# A helical minibinder on the tail of an integrase domain

The binder covers a surface at the C-terminal end of its target, an integrase catalytic domain-containing protein from Mesosutterella multiformis. There, a helix displays polar side chains beside a phenylalanine, and a nearby tyrosine leads into a tail rich in aliphatic residues.

Target sequence: MTERRGKIQITHSIEERPLEAQNRSRLGDWEGDTVIGKKGGACLTTLVDRKSGFLCGGKTASKTAADVSAVIEKSLSDKDLRTITVDRGKEFSWAEKLEKDLRTKVYFCLPHHPWEKGSNENTNGLLRDFFPKGMSIDKISQAEVQKRFNALNFRPRKRLNWKCPAEVFYSVTLHLI

Starting binder, 63 residues in three helices: SEEEERKRRTREVMREALEFAADNKEKDLKEVMKEIAKLPKDLDDPDEVMAKLEKGAKKVMGV

Computed backbone of the complex, before any changes:
Amino acid sequence: MTERRGKIQITHSIEERPLEAQNRSRLGDWEGDTVIGKKGGACLTTLVDRKSGFLCGGKTASKTAADVSAVIEKSLSDKDLRTITVDRGKEFSWAEKLEKDLRTKVYFCLPHHPWEKGSNENTNGLLRDFFPKGMSIDKISQAEVQKRFNALNFRPRKRLNWKCPAEVFYSVTLHLI
Amino acid sequence: SEEEERKRRTREVMREALEFAADNKEKDLKEVMKEIAKLPKDLDDPDEVMAKLEKGAKKVMGV
Repeated sequence: MTERRGKIQITHSIEERPLEAQNRSRLGDWEGDTVIGKKGGACLTTLVDRKSGFLCGGKTASKTAADVSAVIEKSLSDKDLRTITVDRGKEFSWAEKLEKDLRTKVYFCLPHHPWEKGSNENTNGLLRDFFPKGMSIDKISQAEVQKRFNALNFRPRKRLNWKCPAEVFYSVTLHLI
Repeated sequence: SEEEERKRRTREVMREALEFAADNKEKDLKEVMKEIAKLPKDLDDPDEVMAKLEKGAKKVMGV
């Protein structure tokens, strides 16, 4: 069953995460997070594939378990999906529903160890170029959010030997650099 | 060098075309990427690359 830490029940600890997810050796192991805009307003749900750095997700009406889970389900239902890793935020408290709906396992970072989601930390930092802290996301359309996600997915990354996330995710070499 | 700069412009045009395709039809993105991957690797004429990329993007998008 799940373990209680802080104020939410979790499904699985990150310590149980498969080796392939841990070492980034396969597609389908996603890190989930949120990027906050203005306090109390819309946010972004980000999902980053650990191997490729490919970013999906989108505009989320509020930082609630219902709204965040809906974006996760919509974004991953048509993708290669093995696992999802999240921190212990309340917005991820519907993990059992996600596991059933997506036929996956959701792993939770250890308490106070947010650095265990390094892929989201890097990607969220790049997203702040488009969505500075304190900027309201309420008036930014889903299409505009998707444009920024797409731009990051075609940006070459040093850790991918200068391939972009889309090249690794789709297994198509484009020689962008 | 001028050659390296021309190649950089060519790659930037490729990225712009891919981002445009992604912005308009996410489900077709892999097919656009496959079409662009078929272009000659040594092509360094930005105008010819633009024409081929535009034709490939229109084909996949159904334009």

At the start, binder helix 1 runs from target L176 and I177 in the tail, past F154, to N150 and K147. Binder helix 2 also touches target F154, along with Y170 and the tail. All structures and outcomes here are computed predictions, with nothing measured in a laboratory.

## The polar edge and a position off the interface

The first mutation is D23->N in binder helix 1, where the aspartate rests against target K147 and hydrogen-bonds to target N150. The mutant is predicted to bind better and becomes the best design so far. Asparagine keeps both contacts. Elsewhere, binder R11 gains a hydrogen bond to the backbone of target H175 and binder L18 reaches target L176, while helix 2 loses some packing. A neutral amide may be easier to bury here than a carboxylate, even beside a lysine.

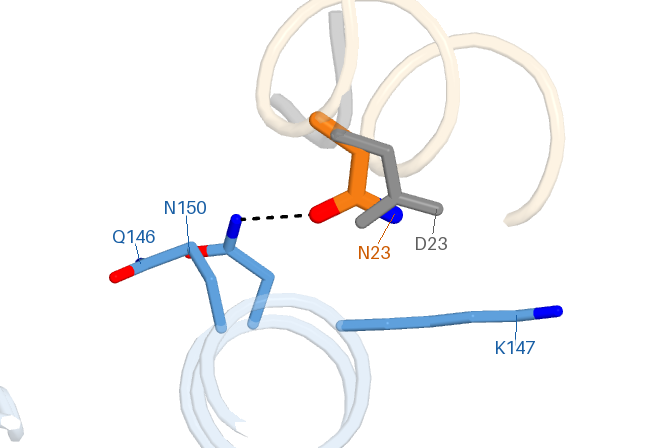
D23->N beside target Q146, K147 and N150, with the old side chain gray, the new one orange and target residues blue. Throughout, dashed lines are the polar contacts of just the one model drawn; the description keeps to bonds found in a majority of the models.

K55->E reverses a charge in binder helix 3, at a residue with no lasting target contact. The calculation disfavors it, and lysine stays. The glutamate is also out of contact, but binder R11 loses its backbone hydrogen bond while binder K30 regains target Y170. The effect is presumably indirect.

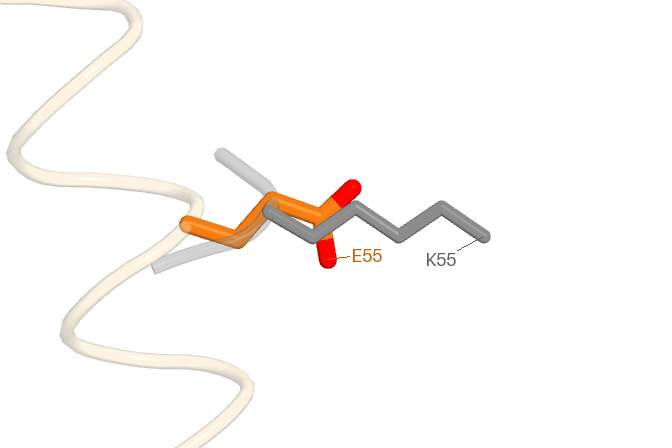
K55->E, with the old binder laid onto the new pose and no target residue near enough to draw.

## Helix 1, from the target helix to the tail

E19->D + K41->A shortens two binder side chains: E19 lies against target A151 and F154, and K41 against target H175. This mutant is predicted to bind far worse and is dropped. It cannot be placed reliably on the target. Either shorter residue might fall short of its partner, but their effects cannot be separated.

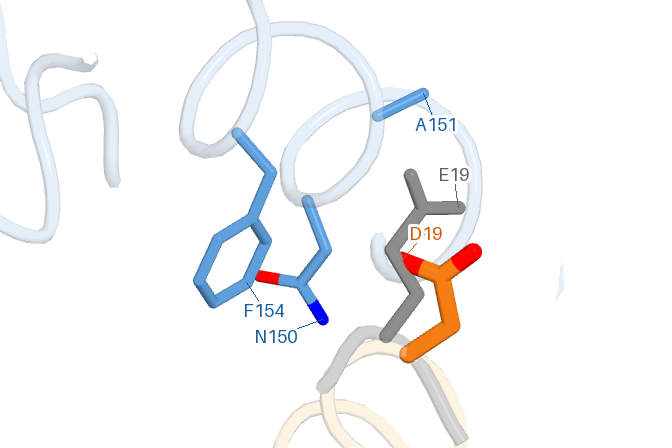
E19->D with target N150, A151 and F154.

R11->Y replaces the binder arginine that hydrogen-bonds to the backbone of target H175 and leans on target L176. The change is predicted to weaken binding greatly, so R11 remains. No dependable pose emerges. A rigid aromatic ring probably cannot reach the tail backbone as a long, flexible, cationic side chain does.

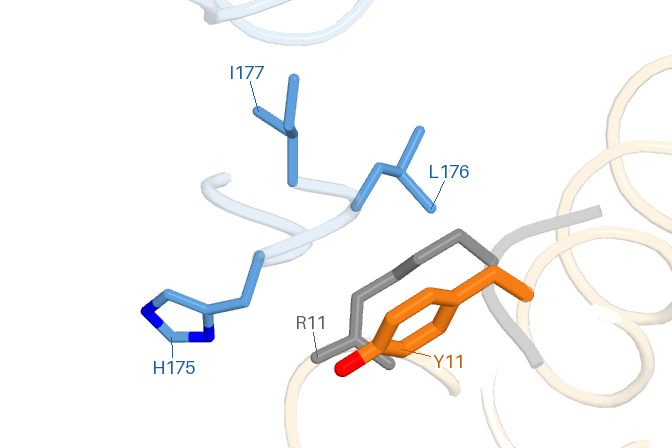
R11->Y with target H175, L176 and I177.

M14->F + A22->H puts rings in place of binder M14, which touches target L176, and binder A22, which touches target N150. The pair is disfavored by the calculation and set aside. The binder sits differently, with its F14 on target V172 and L174, and its H22 hydrogen-bonded to target N150 and against target F154. The added bulk may force a poorer overall fit, though neither mutation can be blamed alone.

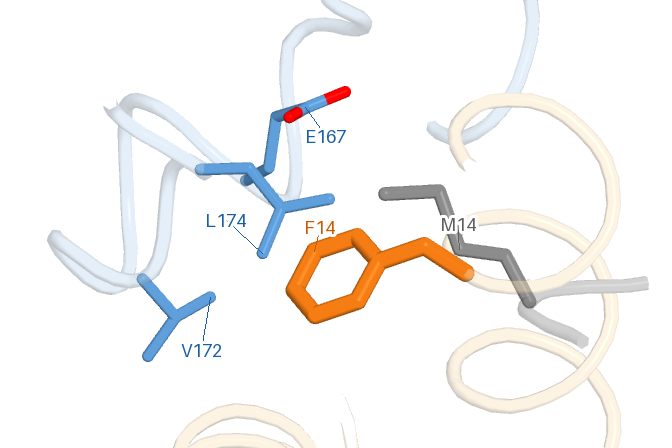
M14->F with target E167, V172 and L174, the old binder overlaid on the new pose.

R11->K + N23->E alters both ends of the helix 1 contact: binder R11 at target H175 and L176, and binder N23 at target K147 and N150. Predicted binding is worse, and neither is kept. Lysine preserves the backbone hydrogen bond, but glutamate only grazes its two neighbors. Binder E26 also comes near the like-charged target D78, and binder R15 leaves target F154. A loosened polar edge is a plausible cause, although the mutations are not tested apart.

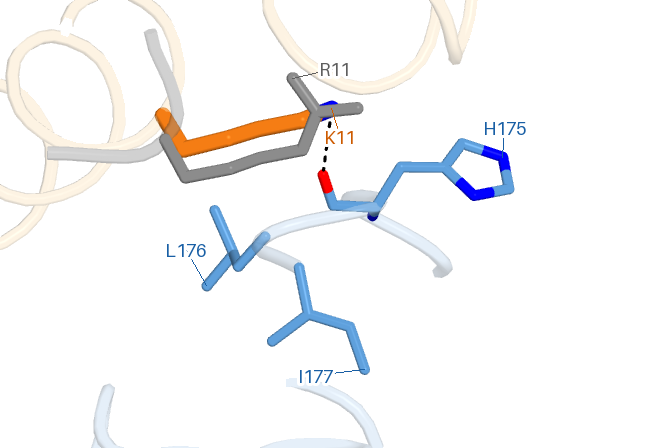
R11->K with target H175, L176 and I177.

A22->L enlarges the binder alanine that sits against target N150. The calculation strongly disfavors it, and alanine is retained. The mutant has no trustworthy pose. Together with the earlier histidine mutant, this suggests there is little room where the two helices meet.

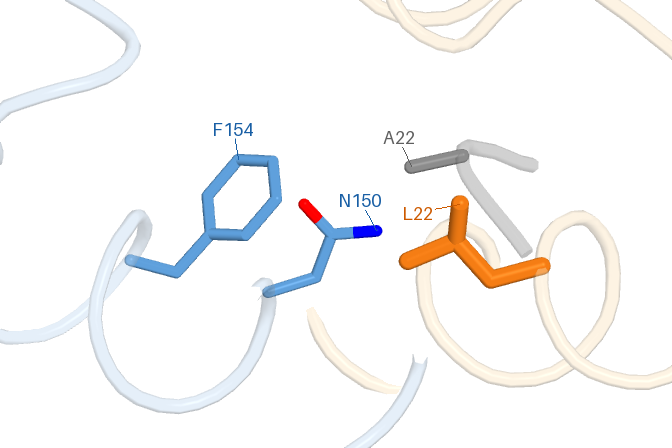
A22->L with target N150 and F154.

## Around helix 2 and the target tail

K25->D + E31->K reverses charges in the binder's first loop and in helix 2, where neither residue steadily touches the target. The pair is predicted to strengthen binding and joins N23 in the best design so far. Both new residues stay off the interface, but binder E26 gains a hydrogen bond to target Y170, while binder R15 loses target F154. The rearranged charges may help position the loop, with the share of each unknown.

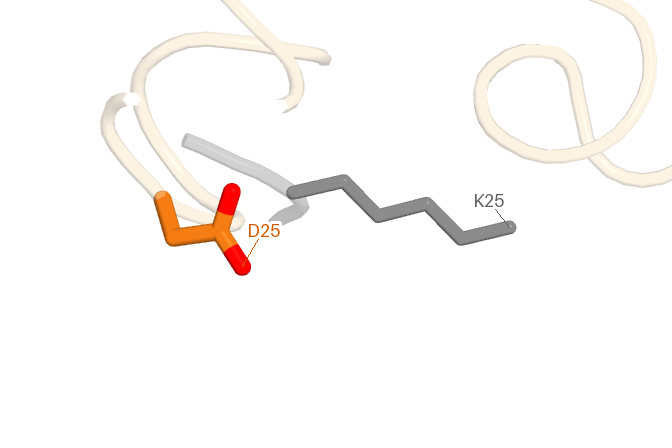
K25->D, with no target residue near enough to draw.

M33->V changes a helix 2 methionine that lies across target Y170 and L174. The mutant is predicted to bind much worse and is discarded. The binder shifts, with valine touching target V172 instead. Binder M14 gains target L174, but other helix 1 contacts with target L176 and N150 disappear. Valine is shorter and branched near the backbone, so it may support the helix and its packing less well.

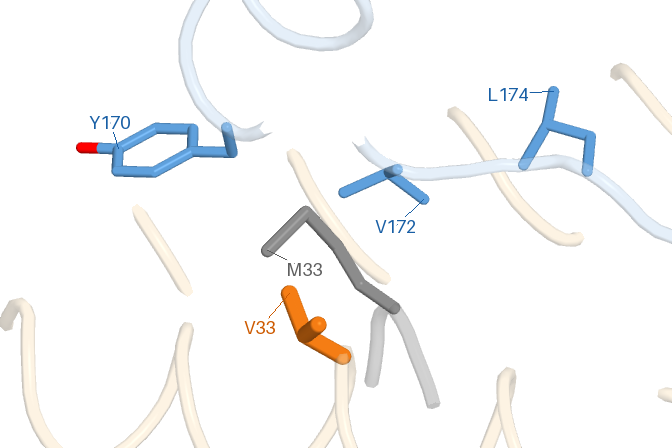
M33->V with target Y170, V172 and L174.

M14->K puts a charge where the binder methionine meets target L176. Predicted binding is about the same, and methionine stays. Lysine keeps that contact and hydrogen-bonds to the backbone of target L174 and H175, while binder R15 loses its bond to the backbone of target L176. The gains and the loss may roughly cancel.

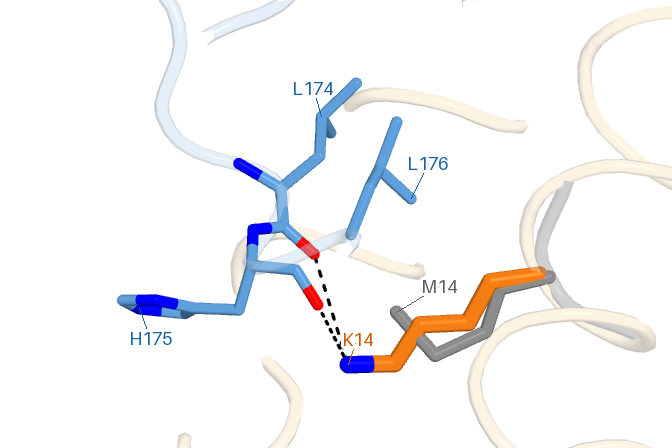
M14->K with target L174, H175 and L176.

P40->A replaces a proline in binder helix 2 that has no persistent target contact. The calculation favors this mutant, and it becomes the best design so far. Alanine does not engage the target either, yet the pose shifts. Binder R11 and M14 now meet target L174, and binder R15 lies on target F154, while binder M14, R15 and L18 give up contacts with target L176. Removing proline restores a backbone NH, which may relax the helix and let the bundle settle differently.

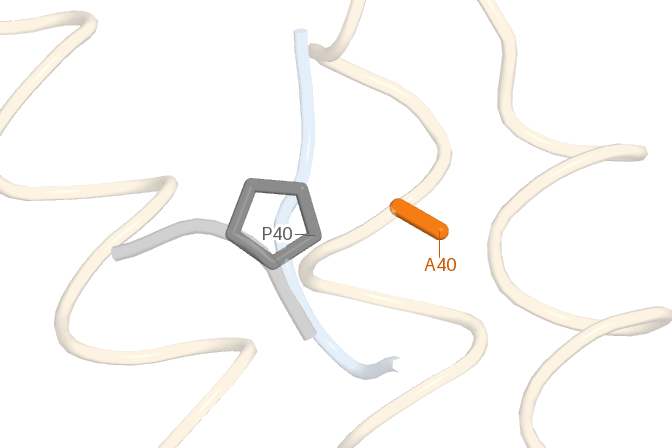
P40->A, with the old binder laid onto the new pose and no target residue in drawing range.

M14->K is now made in this new background, where the methionine rests on target L174. Here it is predicted to weaken binding sharply and is not kept. The lysine touches target I177 in a shifted pose, and binder R11, R15 and V49 lose target L174, C164 and L176, respectively. Position 14 seems to have moved into a more hydrophobic setting, where a charge no longer finds compensating hydrogen bonds.

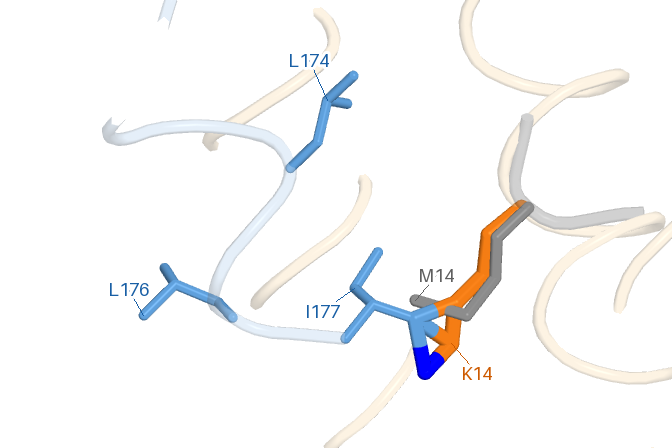
M14->K with target L174, L176 and I177.

## Helix 3 and the neighboring bundle

V49->A trims a binder helix 3 residue that contacts target L176. The mutant is predicted to bind far worse, so valine stays. Alanine makes no steady contact, and the binder moves, gaining contacts with target N150 and Y170 while its R11 leaves target L174 and its R15 leaves target F154 and P156. The valine's methyl groups probably help hold the tail in place.

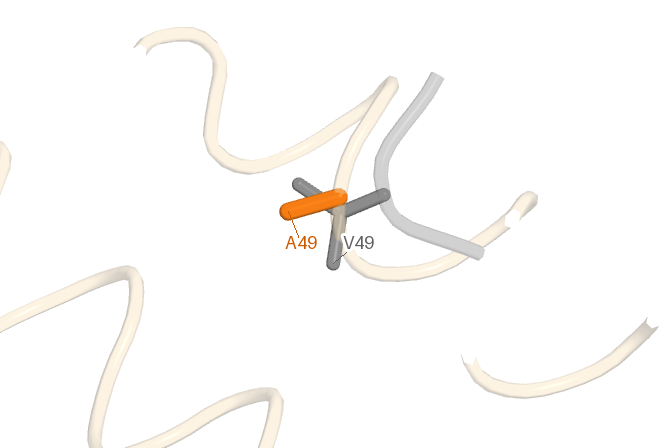
V49->A, with the old binder overlaid on the new pose and no target residue close enough to show.

M33->V returns, now at a binder methionine with no steady target contact. Again it is strongly disfavored by the calculation and dropped. No reliable pose is found, and direct contacts do not explain the result. A role for methionine in supporting the binder's own fold would fit both valine mutants.

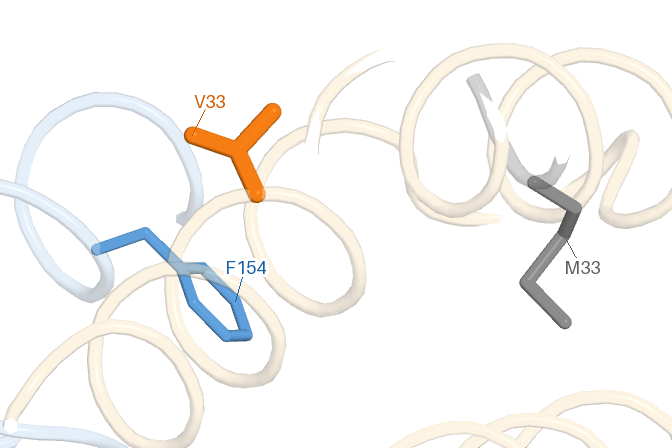
M33->V near target F154, with the mutant laid onto the earlier design's pose.

K52->H exchanges a binder lysine that lies alongside target L176. Much weaker binding is predicted, and lysine is retained. The mutant's placement is too uncertain to assign contacts. Lysine's methylene chain may offer the leucine a flexible nonpolar surface that a short, polar ring cannot.

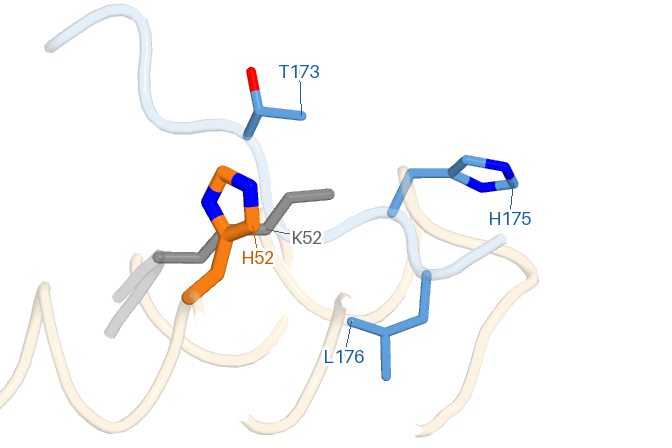
K52->H near target T173, H175 and L176, with the mutant laid onto the earlier design's pose.

V60->I adds one carbon to the binder valine touching target Y170. This mutant is predicted to bind far worse and is left behind. Isoleucine has no steady contact in the shifted pose. Binder L29 and K30 take over target Y170, while binder R11 loses target L174 and binder R15 loses target P156 and C164. The fit at this position may be too close for extra bulk.

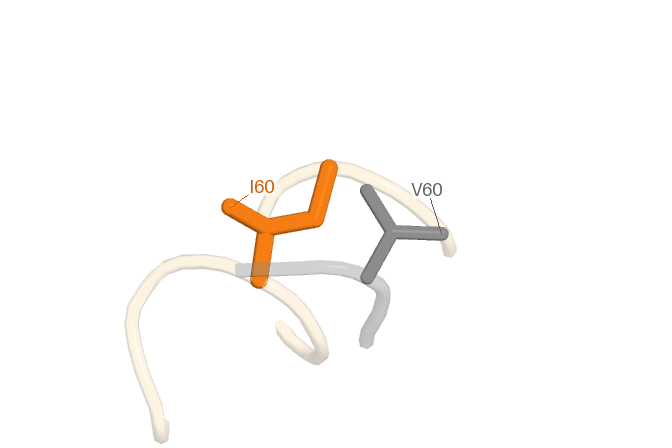
V60->I, with the old binder laid onto the new pose and no target residue near enough to draw.

## The whole interface

The best design overall carries D23->N + K25->D + E31->K + P40->A. It is predicted to bind far better than the starting binder, with a confidently modelled interface. Of the four new residues, only N23 steadily touches the target.

Final sequence: SEEEERKRRTREVMREALEFAANNDEKDLKKVMKEIAKLAKDLDDPDEVMAKLEKGAKKVMGV

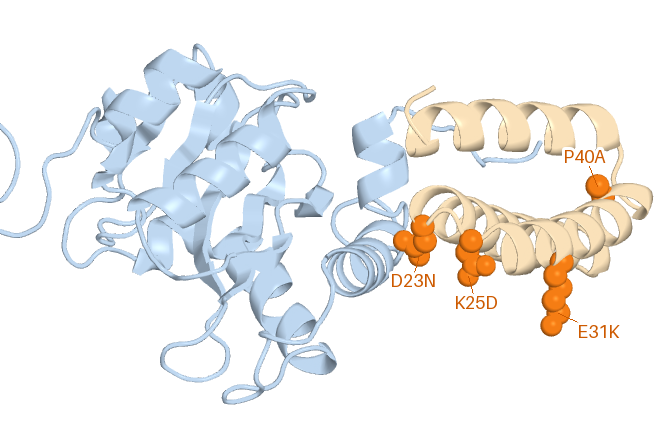
The final complex, with the target pale blue, the binder pale orange and side chains that differ from the start as orange spheres.

Against the target helix, the predictions favor a neutral amide at binder position 23, hydrogen-bonded to target N150, and a small residue at 22. Binder R15, L18, E19 and A22 together cover target F154, suggesting that long charged side chains can serve as packing surfaces too.

Along the tail, the predictions favor mainly nonpolar contact. Target L174 is met by a long, flexible arginine at binder position 11, methionine at 14 and leucine at 18. Target L176 is held by binder T10, V49 and K52. Binder V60 and K59 cover target Y170, and that lysine also hydrogen-bonds to the backbone of target S171.

Away from the interface, the calculation prefers a binder with alanine over proline at 40, the D25 and K31 pair, methionine at 33 and lysine at 55. It argues against tyrosine at 11, bulk at 22, lysine at 14 once that position faces target L174, histidine at 52, and either trimming V49 or enlarging V60.